# Mutating an antibody against ribonuclease P protein component 1

The target is ribonuclease P protein component 1 from the Asgard group: MTITPRNLIGHELVGLKAHVCDSRDPTLICRSGKIIGESKEMITLDTDTGNVLLPKSVCVFDITLPDRTVVRVDGEYLQGRPEDRLKKRLSRRW

The starting binder is an antibody Fv: VH: EVQLVQSGAEVKKPGASVKVSCKASGYTFTDYAIHWVRQAPGQGLEWIGYIHPANGFKTYRRKFQGRVTMTADTSTSTVYMELSSLRSEDTAVYYCAREGRYFRRYYYFDYWGQGTLVTVSS VL: DVQVTQSPSSLSASVGDRVTITCRSSQSIDFSFLISGLSWYLHKPGKAPQLLIYEISNRYSGVPDRFSGSGSGTDFTLTISSLQPEDFATYYCQQLYPSTWTFGQGTKVEIK

Backbone model:
């Protein structure tokens, strides 16, 4: 299944490139690289200077999809694993 | 006071390249992304892409992919946009613009350069 | 590809008139996990564009109260409650989605 802006919430993020375009923690802004790990609360980014652990809830990401489309994603909505995000999305009010 | 000052007007032939500069002052250059927007004669505004000077992260509108290159020089607080394989349709005023920051809310252009006219003619 | 269409393309009005400009997007800007939104800019000949409204309805710093924005889904409006002489300009709406800043064609506001 091709990853799209609308289905990204239910897709595993490992393998995608990400750039922190904004964060409540200024020291995280412009951290950039390949996503190599993902937990409920964190993204692990492989950067030029080593691995960086990024709290999802305090970051806004520009994520590059396989078709080179860039999507700006609010990290608060990426909390949880893909299967949990997709399942709970149907039961949640926006 | 925040200022973005662009290089002067250019006249180019079809097939050539143009490199427009945008020098920033009055703020921390590496804290904000810089976008490029153009306006062809009689036309509206058209977004081209952006670069973040802190790490060189960039993205371009699909129609410009392969013809545009954006770079930043942090030592001079200057962003460059180079457009190659010029056609008459590329005749426009080119603006640089700073993307404002307000966490999760404000990702729009708060300060703009004065514009650079690029004319592509035989 | 998102397309953004403004109407009218131009209008004539007198000082003191209420002016309404509409903006329609081909794609809904649902407030979901994707950062998206709509803004309005004022552009006068020979000058750089100026931000008026961001995120549908928030006035940028220093923008007079007479400017207001509203809308949802695919339909948005900019309203000038009492047109002033300095308001003659072309107005652009701009949609952010997905990570693309797409401008409408513009609406030129002229004095009668």
């Amino acid at each position: 299944m091709t990853i799209t802006p609308r289905n990204l919430i239910g897709h595993e993020l490992v393998g995608l490139k990400a750039h922190v375009c904004d964060s409540r923690d200024p020291t995280l802004i412009c951290r950039s690289g390949k996503i190599i790990g993902e937990s409920k609360e964190m993204i692990t980014l492989d950067t030029d200077t080593g691995n960086v652990l990024l709290p999802k809830s305090v970051c806004v990401f520009d994520i590059t999809l396989p078709d080179r489309t860039v999507v700006r994603v609010d990290g608060e909505y990426l909390q949880g694993r893909p299967e949990d995000r997709l399942k709970k999305r149907l039961s949640r009010r926006w | 006071e925040v200022q973005l000052v662009q290089s002067g007007a250019e006249v180019k032939k079809p097939g050539a390249s143009v490199k427009v500069s945008c020098k920033a002052s009055g703020y921390t250059f590496t804290d904000y992304a810089i976008h490029w927007v153009r306006q062809a004669p009689g036309q509206g505004l058209e977004w081209i892409g952006y670069i973040h000077p802190a790490n060189g992260f960039k993205t371009y509108r699909r129609k410009f992919q392969g013809r545009v290159t954006m770079t930043a020089d942090t030592s001079t607080s200057t962003v460059y946009m180079e457009l190659s394989s010029l056609r008459s349709e590329d005749t426009a005023v080119y603006y640089c613009a700073r993307e404002g920051r307000y966490f999760r809310r404000y990702y729009y252009f708060d300060y703009w350069g004065q514009g650079t006219l690029v004319t592509v003619s035989s | 590809d998102v397309q953004v269409t403004q109407s009218p393309s131009s209008l004539s009005a007198s000082v003191g008139d209420r002016v309404t400009i509409t903006c329609r997007s081909s794609q809904s800007i649902d407030f979901s996990f994707l950062i998206s939104g709509l803004s309005w800019y004022l552009h006068k000949p020979g000058k750089a564009p100026q931000l008026l409204i961001y995120e549908i309805s928030n006035r940028y710093s220093g923008v007079p109260d007479r400017f207001s924005g509203s809308g949802s889904g695919t339909d948005f409006t900019l309203t000038i409650s009492s047109l002033q002489p300095e308001d003659f300009a072309t107005y652009y709406c701009q949609q952010l989605y997905p990570s693309t800043w797409t401008f409408g064609q513009g609406t030129k506001v002229e004095i009668k």

The site covers target strands carrying His19, Asp22, Asp62 and Val70 through Asp74, plus nearby helices. Binder residues are prefixed H: (heavy) or L: (light), target residues have no prefix, and numbering is sequential along each chain. All structures and outcomes come from computation, not laboratory measurement.

## Trial 1: H:Gly100Gln

What does adding a side chain here in CDR-H3 do?

Prediction: It is harmful. Neither residue steadily touches the target, but H:Phe103 loses its packing on Asp22 and Val60. Glycine may permit a loop shape that glutamine disturbs.

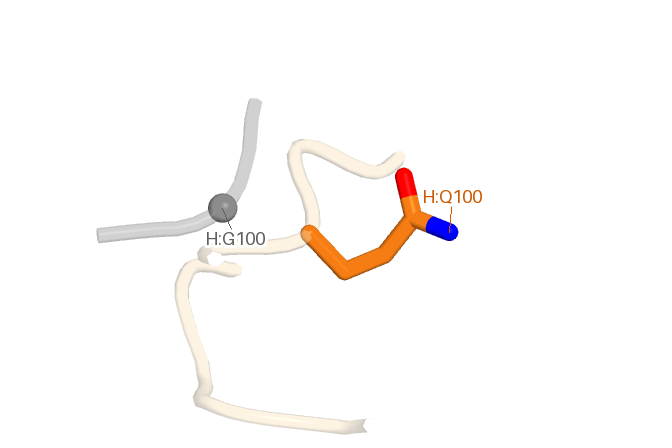
H:Gly100Gln, with no target residue near enough to draw; close-ups show old side chains gray, new ones orange and target residues blue. The close-ups each come from a single predicted structure, whose polar contacts are dashed; only those that persist from model to model count as bonds in the text.

## Trial 2: H:Lys58Thr/L:Phe31Tyr

What follows from removing a charge and adding a hydroxyl?

Prediction: Little changes, and the pair is set aside. L:Tyr31 packs against and hydrogen-bonds to Arg6, whereas phenylalanine only grazes Trp94. Neither H:Lys58 nor H:Thr58 makes steady contact.

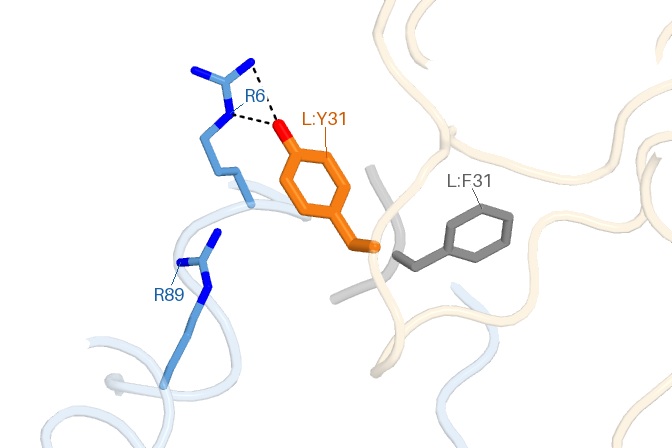
L:Phe31Tyr near Arg6 and Arg89, with the old binder overlaid on the new pose.

## Trial 3: L:Ser99Ala

How does CDR-L3 fare without this hydroxyl?

Prediction: A gain, and the mutation enters the working design, the best so far. Alanine keeps serine's packing on Val70 and Val71, although the backbone hydrogen bond to Val70 drops out in this model. A methyl group plausibly suits these nonpolar neighbours better.

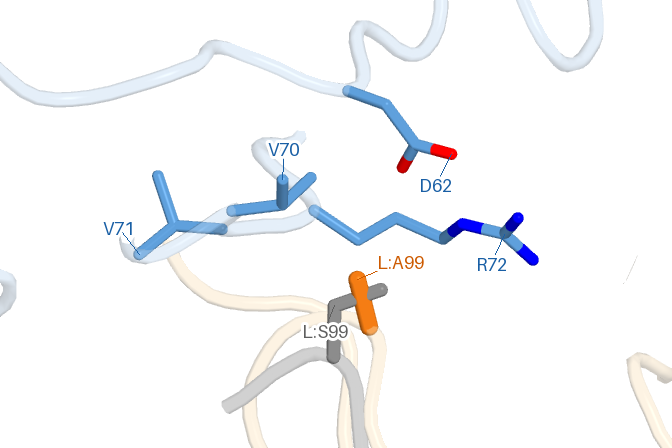
L:Ser99Ala beside Val70 and Val71.

## Trial 4: H:Arg101Leu/L:Ile35Leu

Does leucine suit these two positions?

Prediction: Together they bring a loss. H:Leu101 packs against Asp22, which arginine only brushes. L:Leu35 retains isoleucine's packing on Val60, Arg72 and Asp74 and its backbone bond to Arg72. These contacts do not explain the result.

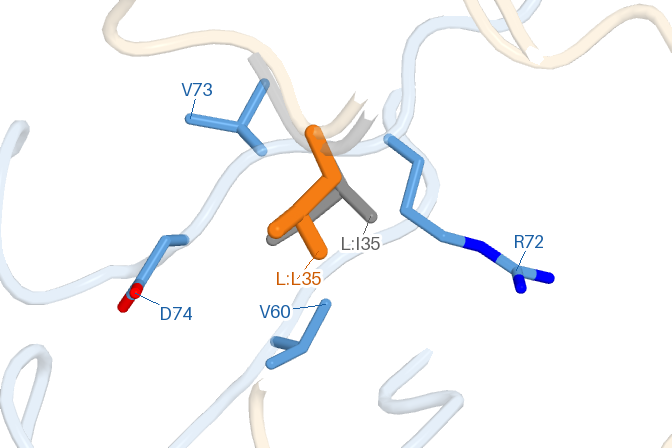
L:Ile35Leu among Val60, Arg72, Val73 and Asp74.

## Trial 5: L:Ile35Val

What about a smaller branched side chain?

Prediction: Valine is harmless but no improvement, so isoleucine stays. The Val60 contact disappears, while packing on Arg72 and Asp74 and the backbone bond survive. Reaching Val60 from here seems dispensable.

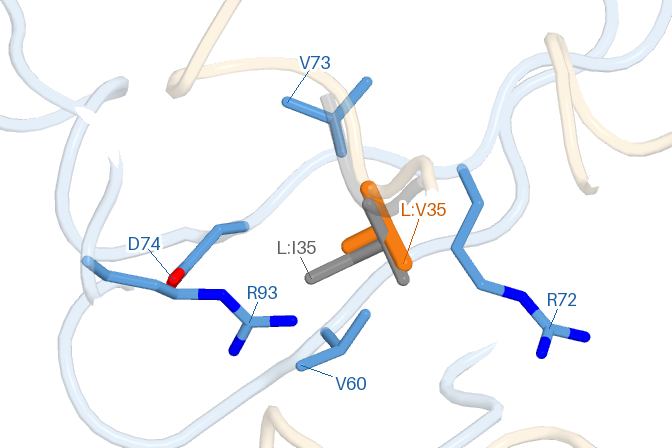
L:Ile35Val with Val60, Arg72 and Asp74.

## Trial 6: L:Trp101Gln

What happens when an amide replaces this ring?

Prediction: The design suffers a loss. Tryptophan lies against Arg72, whereas glutamine has no lasting contact. An aromatic face probably suits arginine's flat, charged group, and new packing by H:Tyr107 on Arg72 apparently cannot compensate.

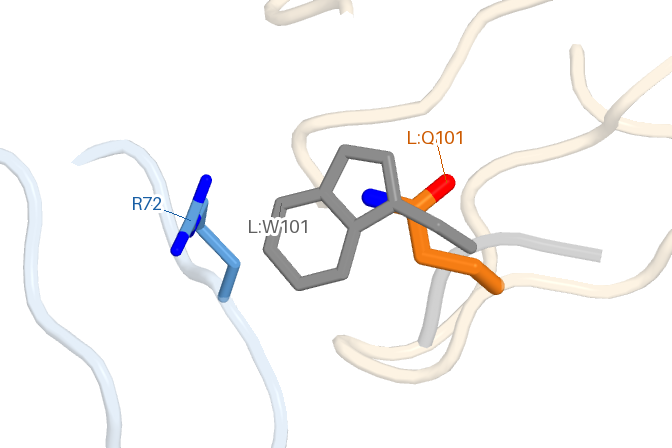
L:Trp101Gln next to Arg72.

## Trial 7: H:Glu99Arg/L:Phe33Arg

How does the site receive two arginines?

Prediction: The loss is large, and the variant cannot be placed reliably. Beforehand, H:Glu99 forms a salt bridge with Arg72, while L:Phe33 rests on Ile9 and Tyr77 and bonds backbone to backbone with Asp74. Charge repulsion and lost nonpolar packing are plausible causes, but cannot be separated.

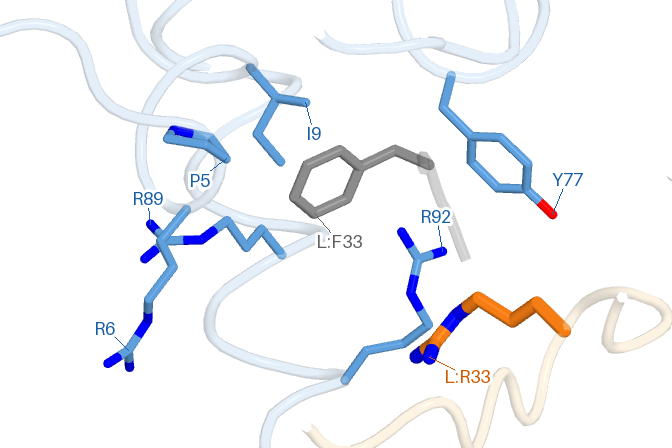
L:Phe33Arg overlaid on the earlier design's pose, near Arg6, Ile9, Tyr77 and Arg89.

## Trial 8: H:Glu99Asp

What does shortening this acid do?

Prediction: It is harmful. The salt bridge with Arg72 dwindles to a glancing contact, and H:Asn55 loses its hydrogen bond to His19. Since the charge is unchanged, reach appears to matter.

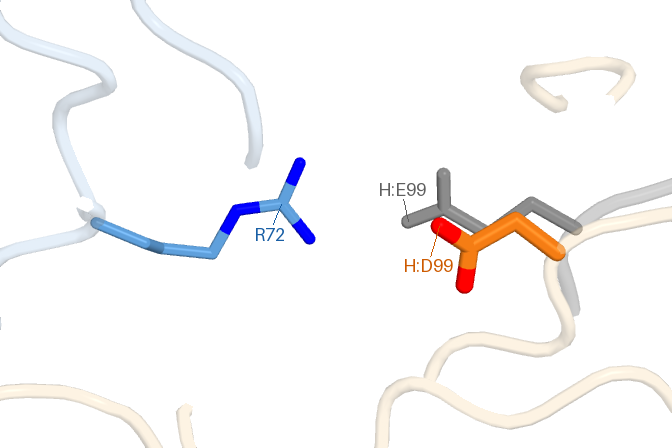
H:Glu99Asp near Arg72.

## Trial 9: H:Tyr107Phe

Is this ring better with or without its hydroxyl?

Prediction: Removing it causes a loss. Tyrosine touches and hydrogen-bonds to Asp22, while phenylalanine meets Arg72 instead. The hydroxyl likely anchors the ring to the acid.

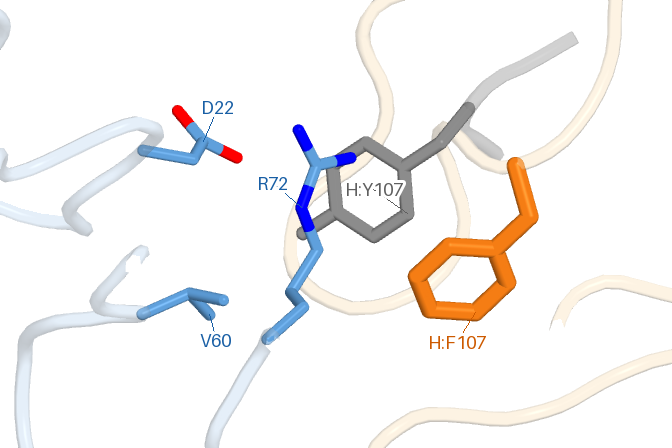
H:Tyr107Phe with Asp22, Val60 and Arg72.

## Trial 10: H:Phe57Lys/L:Ile35Tyr

What if one chain gives up a ring and the other acquires one?

Prediction: The combination is harmful. H:Lys57 keeps phenylalanine's contact with His19. L:Tyr35 holds on to Arg72 but leaves Val60 and Asp74, so it may fit poorly, though either mutation could be responsible.

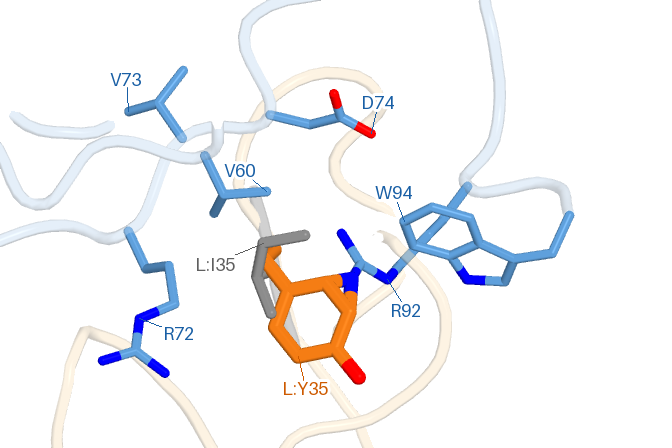
L:Ile35Tyr near Val60, Arg72 and Asp74.

## Trial 11: H:Phe57Gln/L:Pro98Tyr

How does an amide in CDR-H2 combine with an aromatic in CDR-L3?

Prediction: A loss results, despite added contacts. H:Gln57 still meets His19, and L:Tyr98 adds Pro5 to proline's Val71 contact, but L:Ile35 leaves Val60. Removing H:Phe57 may contribute, as in the previous trial.

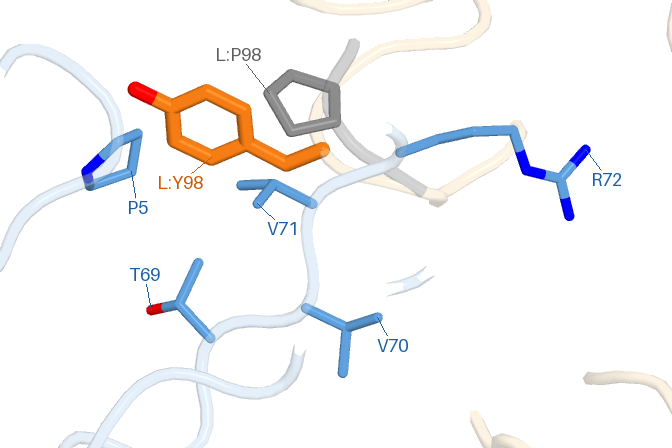
L:Pro98Tyr beside Pro5 and Val71.

## Trial 12: H:Asn55Asp

What comes of turning this amide into an acid?

Prediction: It is helpful and joins L:Ser99Ala in the working design. Aspartate keeps the His19 hydrogen bond and Cys30 packing, and trades a bond to the Cys30 backbone for one to Ser32. A carboxylate may be the better acceptor for these two side chains.

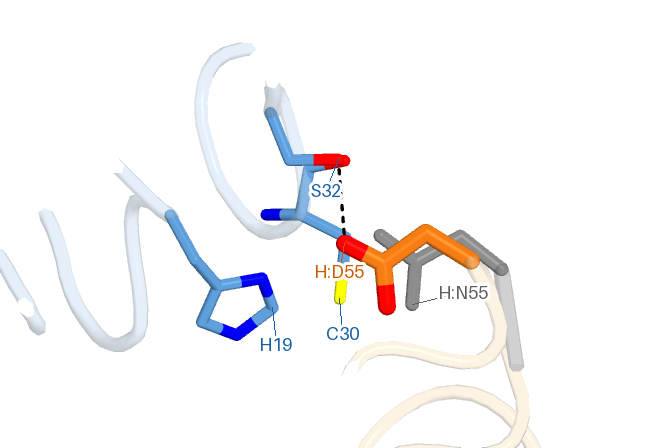
H:Asn55Asp with His19, Cys30 and Ser32.

## Trial 13: H:His52Tyr/L:Pro98Gly

What do a larger ring and a more flexible backbone bring?

Prediction: A gain, and both are carried forward. H:Tyr52 retains histidine's packing on His19 and Cys30, then also reaches Cys21 and hydrogen-bonds to its backbone. L:Gly98 gives up Val71 and merely skims Arg72. Tyrosine's reach is a plausible explanation, but neither mutation is tested alone.

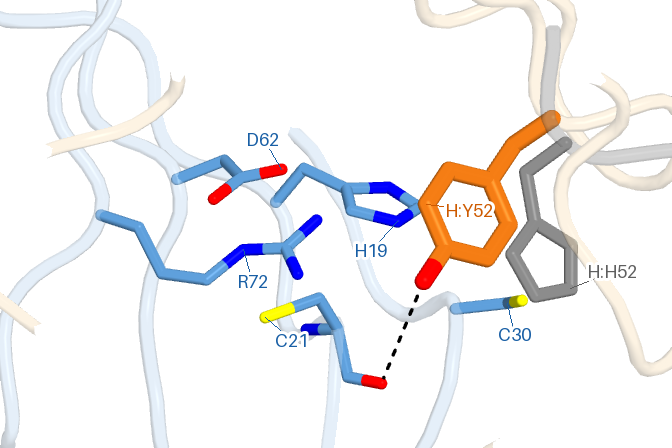
H:His52Tyr among His19, Cys21 and Cys30.

## Trial 14: L:Ser32Lys

Does a long, positive side chain matter here in CDR-L1?

Prediction: The mutation is neutral and is not kept. Lysine lies against Tyr77, which serine scarcely reaches, and L:Phe31 picks up Arg6, Ile9 and Arg89. The extra contacts bring no evident benefit.

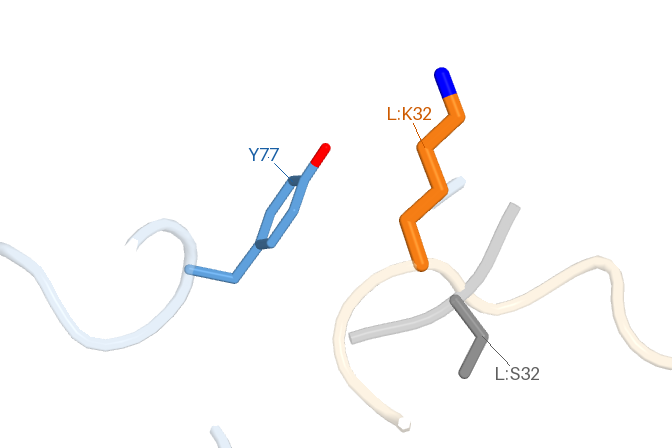
L:Ser32Lys beside Tyr77.

## Trial 15: H:Tyr102Arg/L:Ile35Tyr

How does L:Tyr35 fare alongside a new CDR-H3 arginine?

Prediction: The pair is harmful. H:Arg102 loses tyrosine's faint touch on Asp22. L:Tyr35 preserves isoleucine's contacts this time, but L:Phe33 loses its backbone bond to Asp74. Tyrosine's bulk may shift the loop, although the arginine could also contribute.

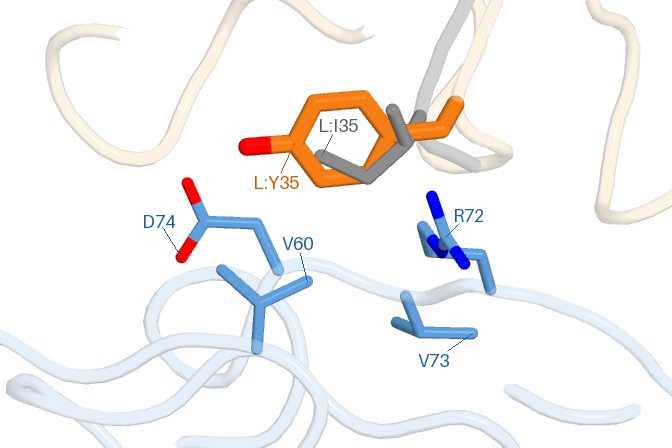
L:Ile35Tyr with Val60, Arg72, Val73 and Asp74.

## The final design

The best design is H:His52Tyr/H:Asn55Asp/L:Pro98Gly/L:Ser99Ala, a large predicted gain over the start, with a confidently modelled interface.

Its sequence is: VH: EVQLVQSGAEVKKPGASVKVSCKASGYTFTDYAIHWVRQAPGQGLEWIGYIYPADGFKTYRRKFQGRVTMTADTSTSTVYMELSSLRSEDTAVYYCAREGRYFRRYYYFDYWGQGTLVTVSS VL: DVQVTQSPSSLSASVGDRVTITCRSSQSIDFSFLISGLSWYLHKPGKAPQLLIYEISNRYSGVPDRFSGSGSGTDFTLTISSLQPEDFATYYCQQLYGATWTFGQGTKVEIK

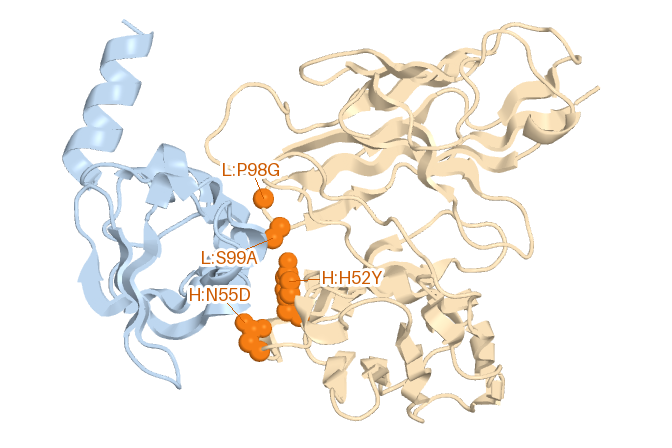
The final complex, with the target pale blue, the binder pale orange and side chains that differ from the start as orange spheres.

## What this target wants

Around Arg72, the predictions favor a long acid at H:Glu99, an aromatic face at L:Trp101, and isoleucine or valine at L:35. Nearby, L:Phe33 supplies nonpolar packing and a backbone bond to Asp74, while the unmutated H:Arg104 forms salt bridges with Asp74 and Glu76.

Along the His19 strand, they favor an acceptor at H:Asp55 and a hydroxyl at H:Tyr107 for Asp22. The rings of H:Tyr52 and H:Phe57 also cover this strand, though their support comes only from paired mutations, as does that for L:Gly98. Small residues are preferred at L:Ala99, against the valines, and at H:Gly100, within its loop.

The predictions argue against shortening H:Glu99, stripping the L:Trp101 ring or the H:Tyr107 hydroxyl, and above all placing arginines at H:99 and L:33 together. Leucine and tyrosine at L:35 deserve caution, since they appear only in losing pairs. Extra contacts alone do not ensure a predicted gain.